Q: The target is the tail fibers protein: MSDVKTKKGTSIQNDGLFATKPIITLNLSSPTKEIRLLHVESQKYIRLIGTYTTDEIKIDMATGKITQNGRNILGDLDMVNSRYFELLPGKNTLQCDNATITTDFREVYL

The starting nanobody, numbered sequentially, is: QVQLQESGGGSVQPGGSLTLSCAASGYLQEALWDGWFRQAPGKENEGVAAIKTGWFEPTYADSVKGRFTISRDNAKDTVYLRMNSLKPEDTAIYYCASVADINVHKSVQWYWGQGTQVTVSS

Modelled complex:
């Protein structure tokens, strides 16, 4: 069994029994040329290099797709240093400067 | 179907050089990235170098900057990793990868080679 959850903010509780691959939506609050979305517990991050304004960036950890206002921007990915990540069971802490973070994920139970 | 084949691995002394090759067959023109990853015993897989098709400066891990050079021969669909000033900590299995985002597929497509061993020892 599983439930779909949407959480806003930097602290995400996964009450399921398994790690799960989220969709992260970043809403930028100021212009930047670099986006770094860090998952603190695993120390994995997604780094994007480009030109960004007050945009919506969506990162789907399951499919690997990354969009800016719906447009494919996988070409902005720092492929060398970035790692797609999962939400571990328990507490998950996300960090991304100059953005509000919305997380969509499944909690998977026995 | 896309297949990637690494070659050029081997054993060298510290300070030595090797050039790895990654030949692609069945390659899709929609590939965005080609790159090299490595995995040493007991360590996680790490990115080494990547090159975009056609227009950006290559990206390198900090640990290899100035020593490794990635390049691509489009006529041969082959990506190279020239490794100079090799150190024992460069010892790993090296994998090439190619990444494409084909619109009709739900997921980004990652293609991996089988790996080639590089050993740097005194």

A: All structures and outcomes here are computed predictions, not measurements of binding.

Q: The first step changes the nanobody's Leu32 to Phe, Val99 to Leu and Asp101 to Arg. Leu32 in CDR1 touches target Leu74. In CDR3, Val99 touches target Met79, while Asp101 forms a salt bridge with target Lys65, hydrogen-bonds to Asn72 and meets Leu74. What happens?

A: Predicted binding is greatly reduced, with no reliable pose. Arginine may repel target Lys65, but the three effects cannot be separated.

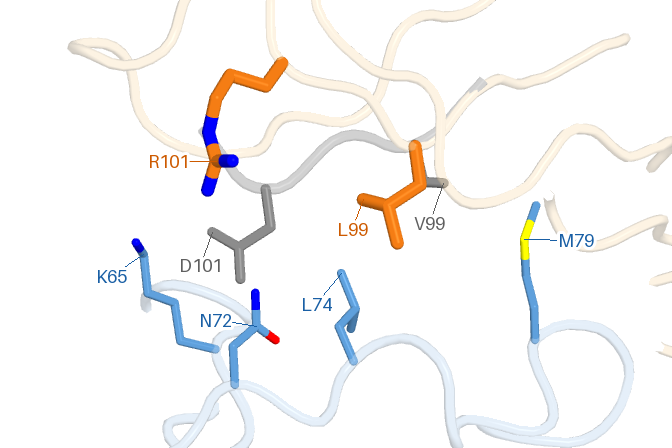
Asp101 to Arg and Val99 to Leu, overlaid on the parent pose, with old side chains gray, new ones orange, and target Lys65, Asn72, Leu74 and Met79 blue. Only one of the repeated predictions is pictured each time, with dashes for its possible hydrogen bonds; some don't hold up in repeat predictions, and the text doesn't count them.

Q: What about Ser107 to Asp, where CDR3 rests against target Thr63?

A: It ranks far lower and cannot be confidently placed. A charge may be costly to accommodate there.

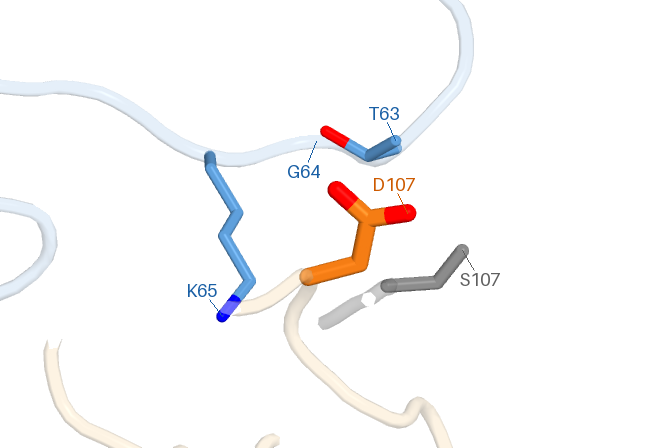
Ser107 to Asp on the parent pose, beside target Thr63, Gly64 and Lys65.

Q: And Val108 to Glu? This CDR3 valine shares a backbone hydrogen bond with target Thr63 and lies against Gly64, Lys65 and Leu74.

A: A much weaker binder is expected, and its placement is uncertain. Glutamate probably suits this partly nonpolar patch poorly.

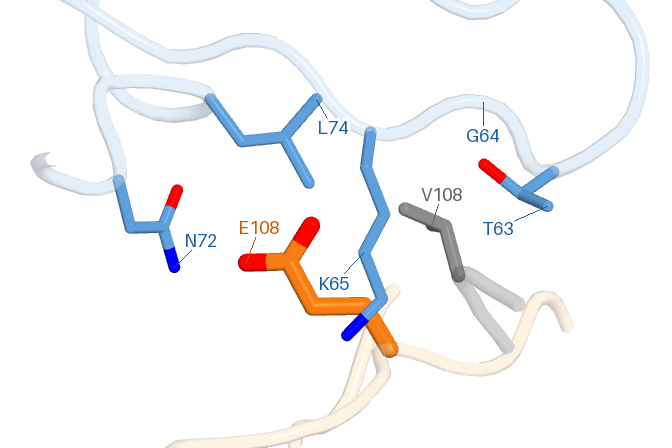
Val108 to Glu on the parent pose, near target Thr63, Lys65 and Leu74.

Q: Phe56 in CDR2 has no steady target contact. What does Phe56 to Asn do?

A: Predicted binding is essentially unchanged, plausibly because asparagine makes no lasting contact either. The parent sequence keeps phenylalanine.

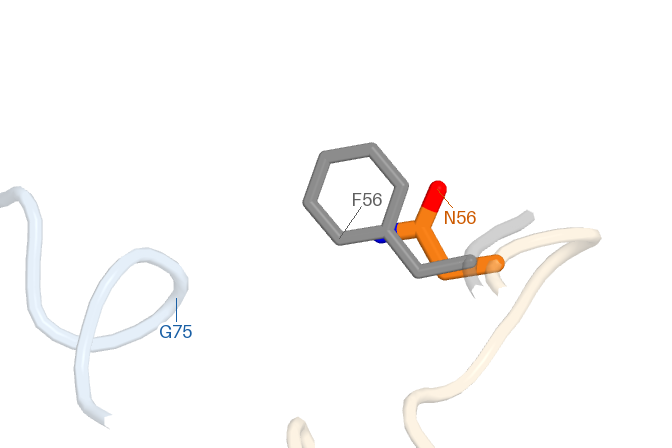
Phe56 to Asn, shown with target Gly75.

Q: How about Gly35 to Arg, Phe56 to Asp and Ser107 to Tyr? Gly35 in CDR1 grazes target Met79, Phe56 has no stable partner, and Ser107 meets target Thr63.

A: The variant ranks far lower, without a dependable pose. Replacing two small residues with large ones may crowd the interface.

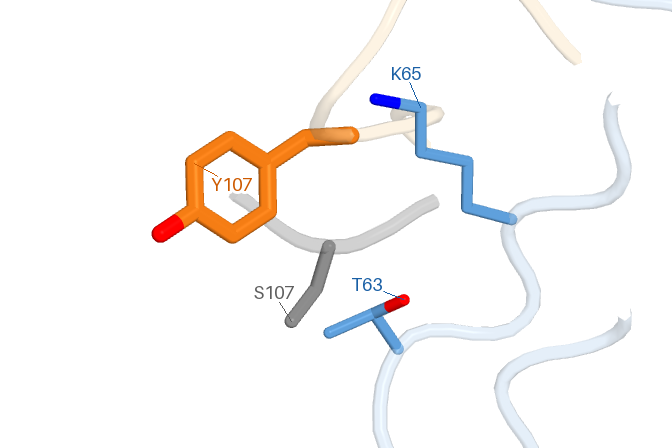
Ser107 to Tyr, with target Thr63 and Lys65.

Q: Next come Ala50 to Leu, Phe56 to Leu and Ser107 to Asn. Ala50 in CDR2 brushes target Met79 and Val80.

A: Predicted binding is sharply reduced, and no clear arrangement emerges. Positions 50 and 107 are likelier causes than 56, which lacks steady contact.

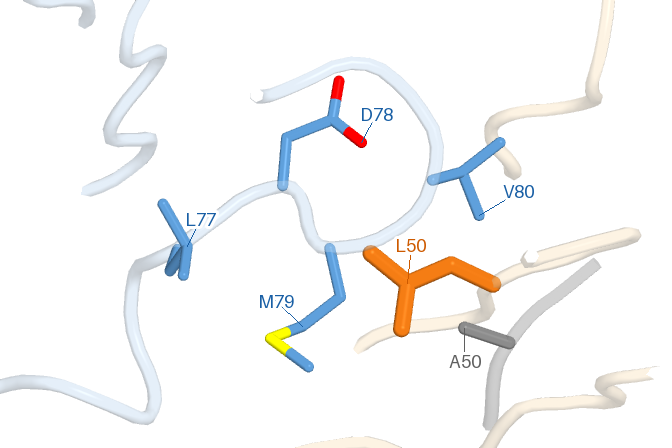
Ala50 to Leu, with target Leu77 through Val80.

Q: What of Gly35 to Ala, Ser107 to Ala and Val108 to Leu, at the contacts with target Met79, the Thr63 region and Leu74?

A: This ranks far lower, and the pose shifts. Neither alanine holds a contact, and Leu108 keeps only target Leu74. Binder Lys52 gains bonds to target Ile49 and Asp76, and binder Thr59 to target Arg47. However, Leu32 leaves target Leu74, Asp101 loses its salt bridge, and framework Asn45 loses its backbone bond to target Arg83. Together, even conservative edits seem able to upset the fit.

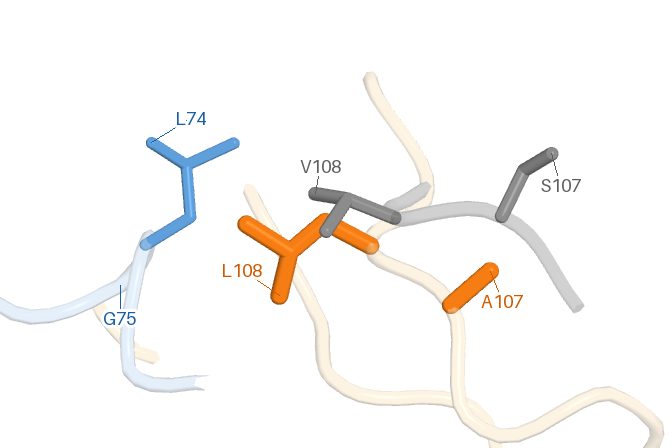
Val108 to Leu and Ser107 to Ala, with the parent overlaid on the new pose, and target Leu74 and Gly75.

Q: And Asp34 to Tyr, Asp101 to Gly and Trp110 to Leu? Asp34 in CDR1 skims target Met79, Trp110 in CDR3 presses against it, and Asp101 pairs with target Lys65.

A: It is expected to be a far weaker binder, with no convincing pose. Trimming two CDR3 side chains may remove too much support.

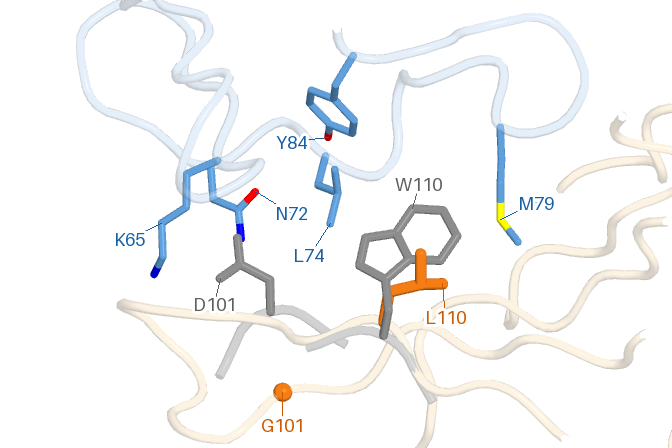
Asp101 to Gly and Trp110 to Leu on the parent pose, with target Lys65, Asn72 and Met79.

Q: What does Ser107 to Arg do at the contact with target Thr63?

A: Predicted binding is greatly reduced, leaving the pose unresolved. Both charges fare badly, suggesting a problem of size or desolvation.

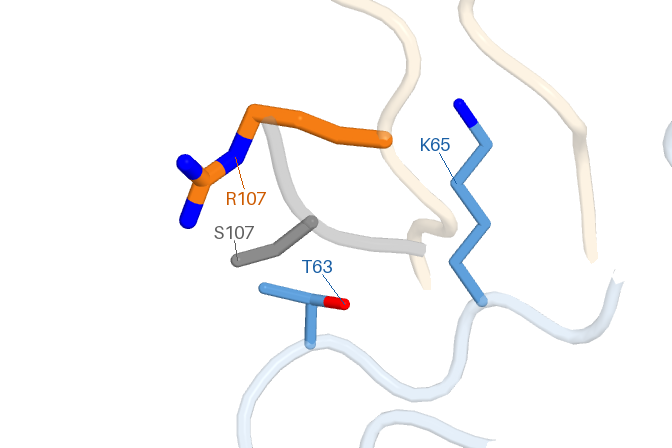
Ser107 to Arg, with target Thr63 and Lys65.

Q: Lys106 in CDR3 only brushes target Thr63 and Lys65. What about Lys106 to Gly?

A: It ranks far lower and lacks a reliable pose. Such faint contacts do not explain this, though glycine may loosen the loop.

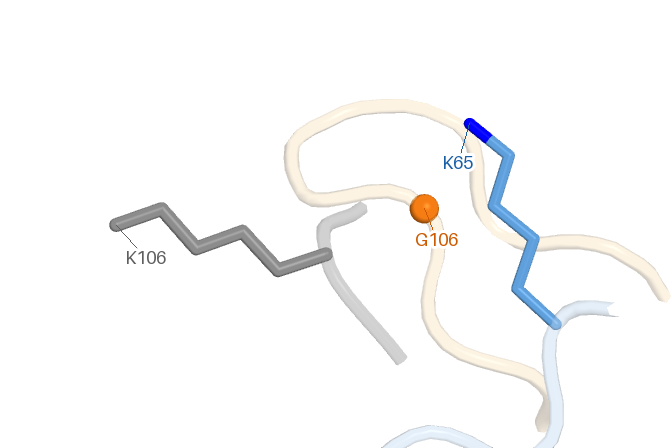
Lys106 to Gly, with target Lys65.

Q: And Ser107 to Gln, again beside target Thr63?

A: A much weaker binder is expected, with no settled placement. Glutamine is neutral, so charge alone cannot explain this position's sensitivity.

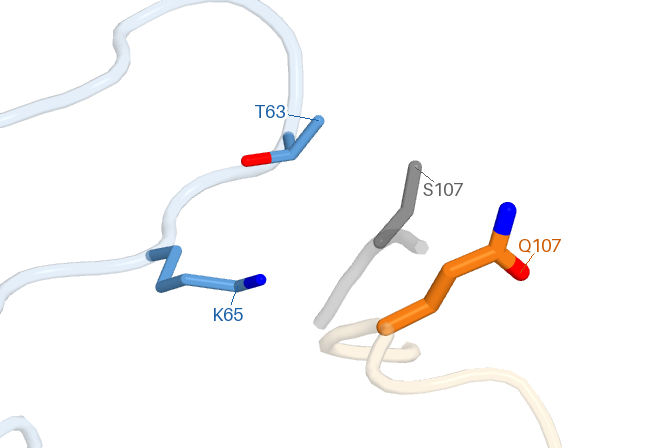
Ser107 to Gln, with target Thr63 and Lys65.

Q: Within CDR2, what about Ala50 to Val, Lys52 to Gln and Phe56 to Leu? Ala50 grazes target Met79 and Val80, while Lys52 touches target Gly75 and hydrogen-bonds to its backbone.

A: Predicted binding is steeply reduced, and the pose is uncertain. Losing lysine's bond or crowding position 50 could be responsible.

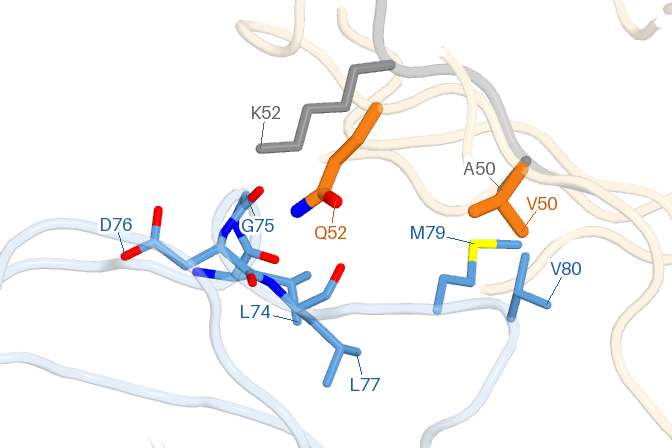
Lys52 to Gln and Ala50 to Val on the parent pose, with target Gly75, Asp76, Met79 and Val80.

Q: Trp33 in CDR1 leans on target Met79. How does Trp33 to Leu fare?

A: Predicted binding is improved, and this becomes the parent sequence. Leu33 reaches target Gly75 and Leu77 as well as Met79. Binder Lys52 gains a salt bridge to target Asp76, and binder Val99 meets target Leu74, although the bond from Asn45 to target Arg83 goes. The smaller hydrophobic side chain probably allows a closer fit.

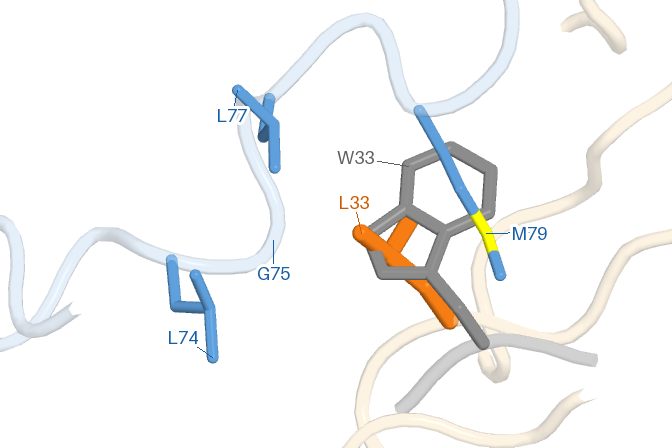
Trp33 to Leu, with target Leu74, Gly75, Leu77 and Met79.

Q: On that parent sequence, what does Ser107 to Phe do at the contact with target Thr63?

A: It ranks far lower. Phe107 finds no steady partner, and Asp101 stops packing against target Lys65, suggesting that the ring disturbs CDR3 in this setting.

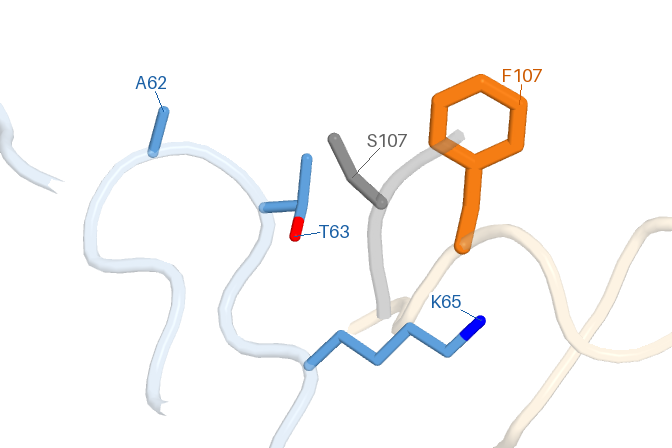
Ser107 to Phe, with target Ala62, Thr63 and Lys65.

Q: What about Asp34 to Met, Trp55 to Arg and Ser107 to Phe together? Asp34 skims target Met79, Trp55 in CDR2 has no stable contact, and Ser107 meets target Thr63.

A: This ranks higher, and all three edits enter the parent sequence. Phe107 now lies against target Ala62 and Thr63, while Met34 only grazes target Met79 and Arg55 holds no contact. Binder Thr59 moves from target Val80 to Asp78, Asp101 gains contact with target Leu74, and Val99 leaves target Leu74 and Met79. Since Phe107 alone fares badly, one or both companion edits must matter, but their contacts do not reveal how.

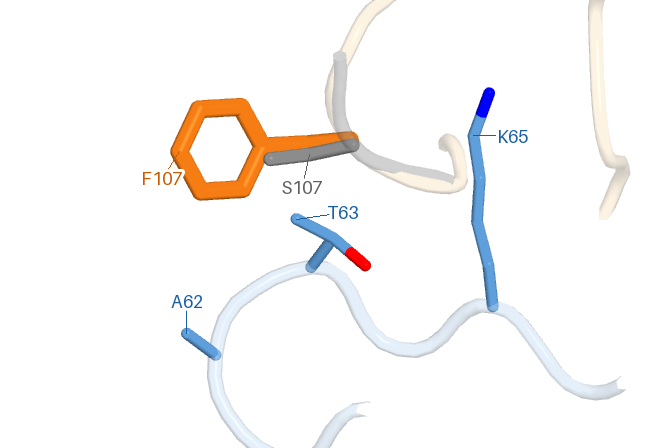
Ser107 to Phe within the triple edit, with target Ala62, Thr63 and Lys65.

Q: Next are Leu33 to Tyr, Gly35 to Gln and Ala50 to Tyr. Leu33 touches target Gly75, Leu77 and Met79. Binder Ala50 now rests on that methionine, and Gly35 brushes it.

A: Predicted binding is greatly reduced, without a trustworthy pose. Three larger side chains probably overfill the space around target Met79.

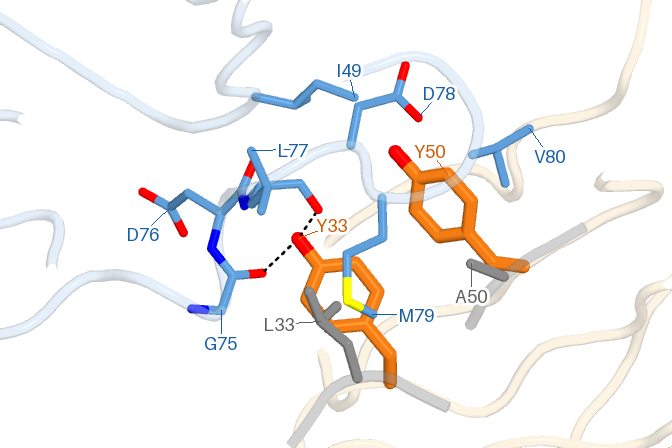
Leu33 to Tyr and Ala50 to Tyr, with target Ile49 and Gly75 through Val80.

Q: And Ala50 to Gly, Asp101 to Asn and Ile102 to Thr? Ala50 meets target Met79, Asp101 engages target Lys65, Asn72 and Leu74, and Ile102 in CDR3 grazes target Lys65.

A: Predicted binding is about unchanged, so the parent sequence stays. Gly50 skims target Met79 and Val80, Thr102 brushes target Lys65, and Val99 regains target Leu74. Asn101 loses the salt bridge but still touches target Lys65 and hydrogen-bonds to Asn72. The charge therefore seems dispensable, at least in this combination.

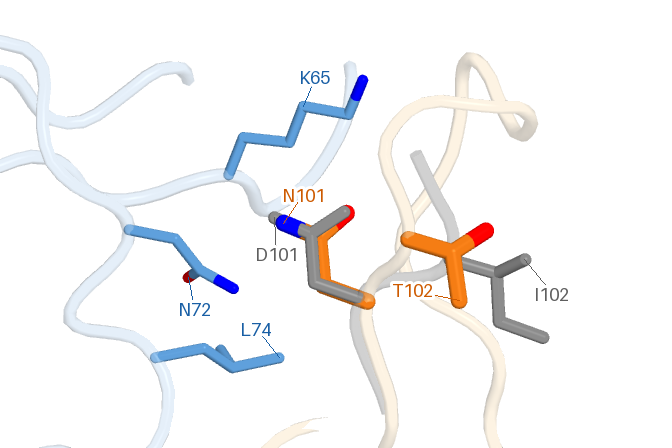
Asp101 to Asn and Ile102 to Thr, with target Lys65, Asn72 and Leu74.

Q: What about Met34 to Phe, Ala50 to Ile and Ala97 to Ile? Ala50 sits against target Met79, which the binder's Met34 and CDR3 Ala97 touch lightly.

A: A far weaker binder is expected, with no well-defined pose. Added bulk around target Met79 is again a plausible cause.

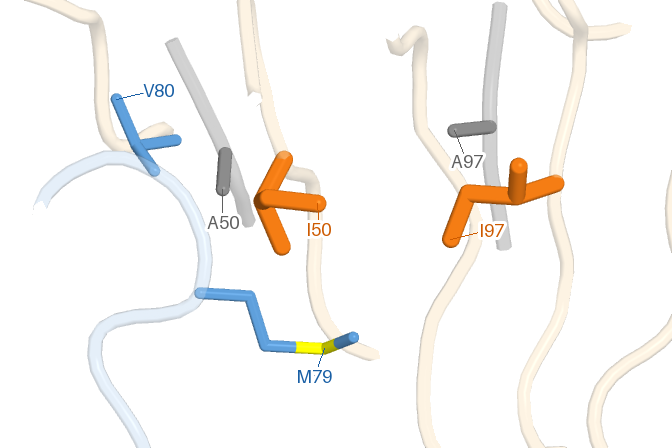
Ala50 to Ile and Ala97 to Ile, with target Met79 and Val80.

Q: Which design ranks highest overall?

A: The one carrying Trp33 to Leu, Asp34 to Met, Trp55 to Arg and Ser107 to Phe. It ranks higher than the start and has a confidently predicted interface.

Its sequence is: QVQLQESGGGSVQPGGSLTLSCAASGYLQEALLMGWFRQAPGKENEGVAAIKTGRFEPTYADSVKGRFTISRDNAKDTVYLRMNSLKPEDTAIYYCASVADINVHKFVQWYWGQGTQVTVSS

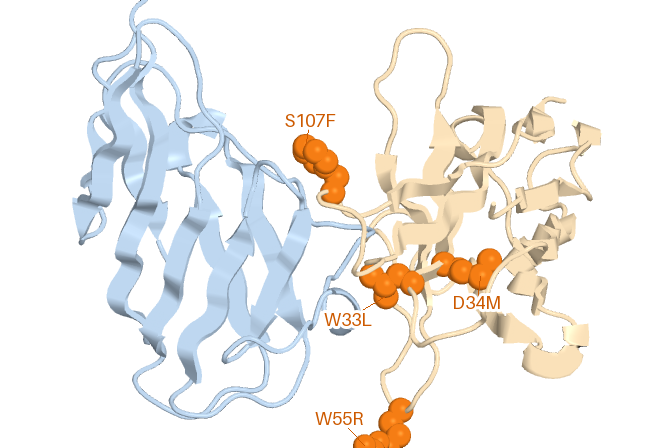
The final complex, with the target pale blue, the binder pale orange and the changed side chains as orange spheres.

Q: What does this target want from a binder?

A: The predictions favor a nonpolar cradle for target Met79, built from the binder's Leu33, Ala50, Trp110 and framework Phe37. Leucine suits position 33 better than tryptophan, and position 50 appears best kept small. Binder Lys52 supplies a positive charge for target Asp76 and a hydrogen bond to Gly75, while binder Thr59 meets target Asp78.

In CDR3, they favor backbone bonds from His105 to target Lys65 and from a compact, hydrophobic Val108 to target Thr63, plus aspartate or asparagine at 101 for target Asn72. Phe107 is favored only in the design that also carries Met34 and Arg55. They disfavor other tested replacements of Ser107, glycine at 106, glutamate at 108, and combinations that crowd target Met79.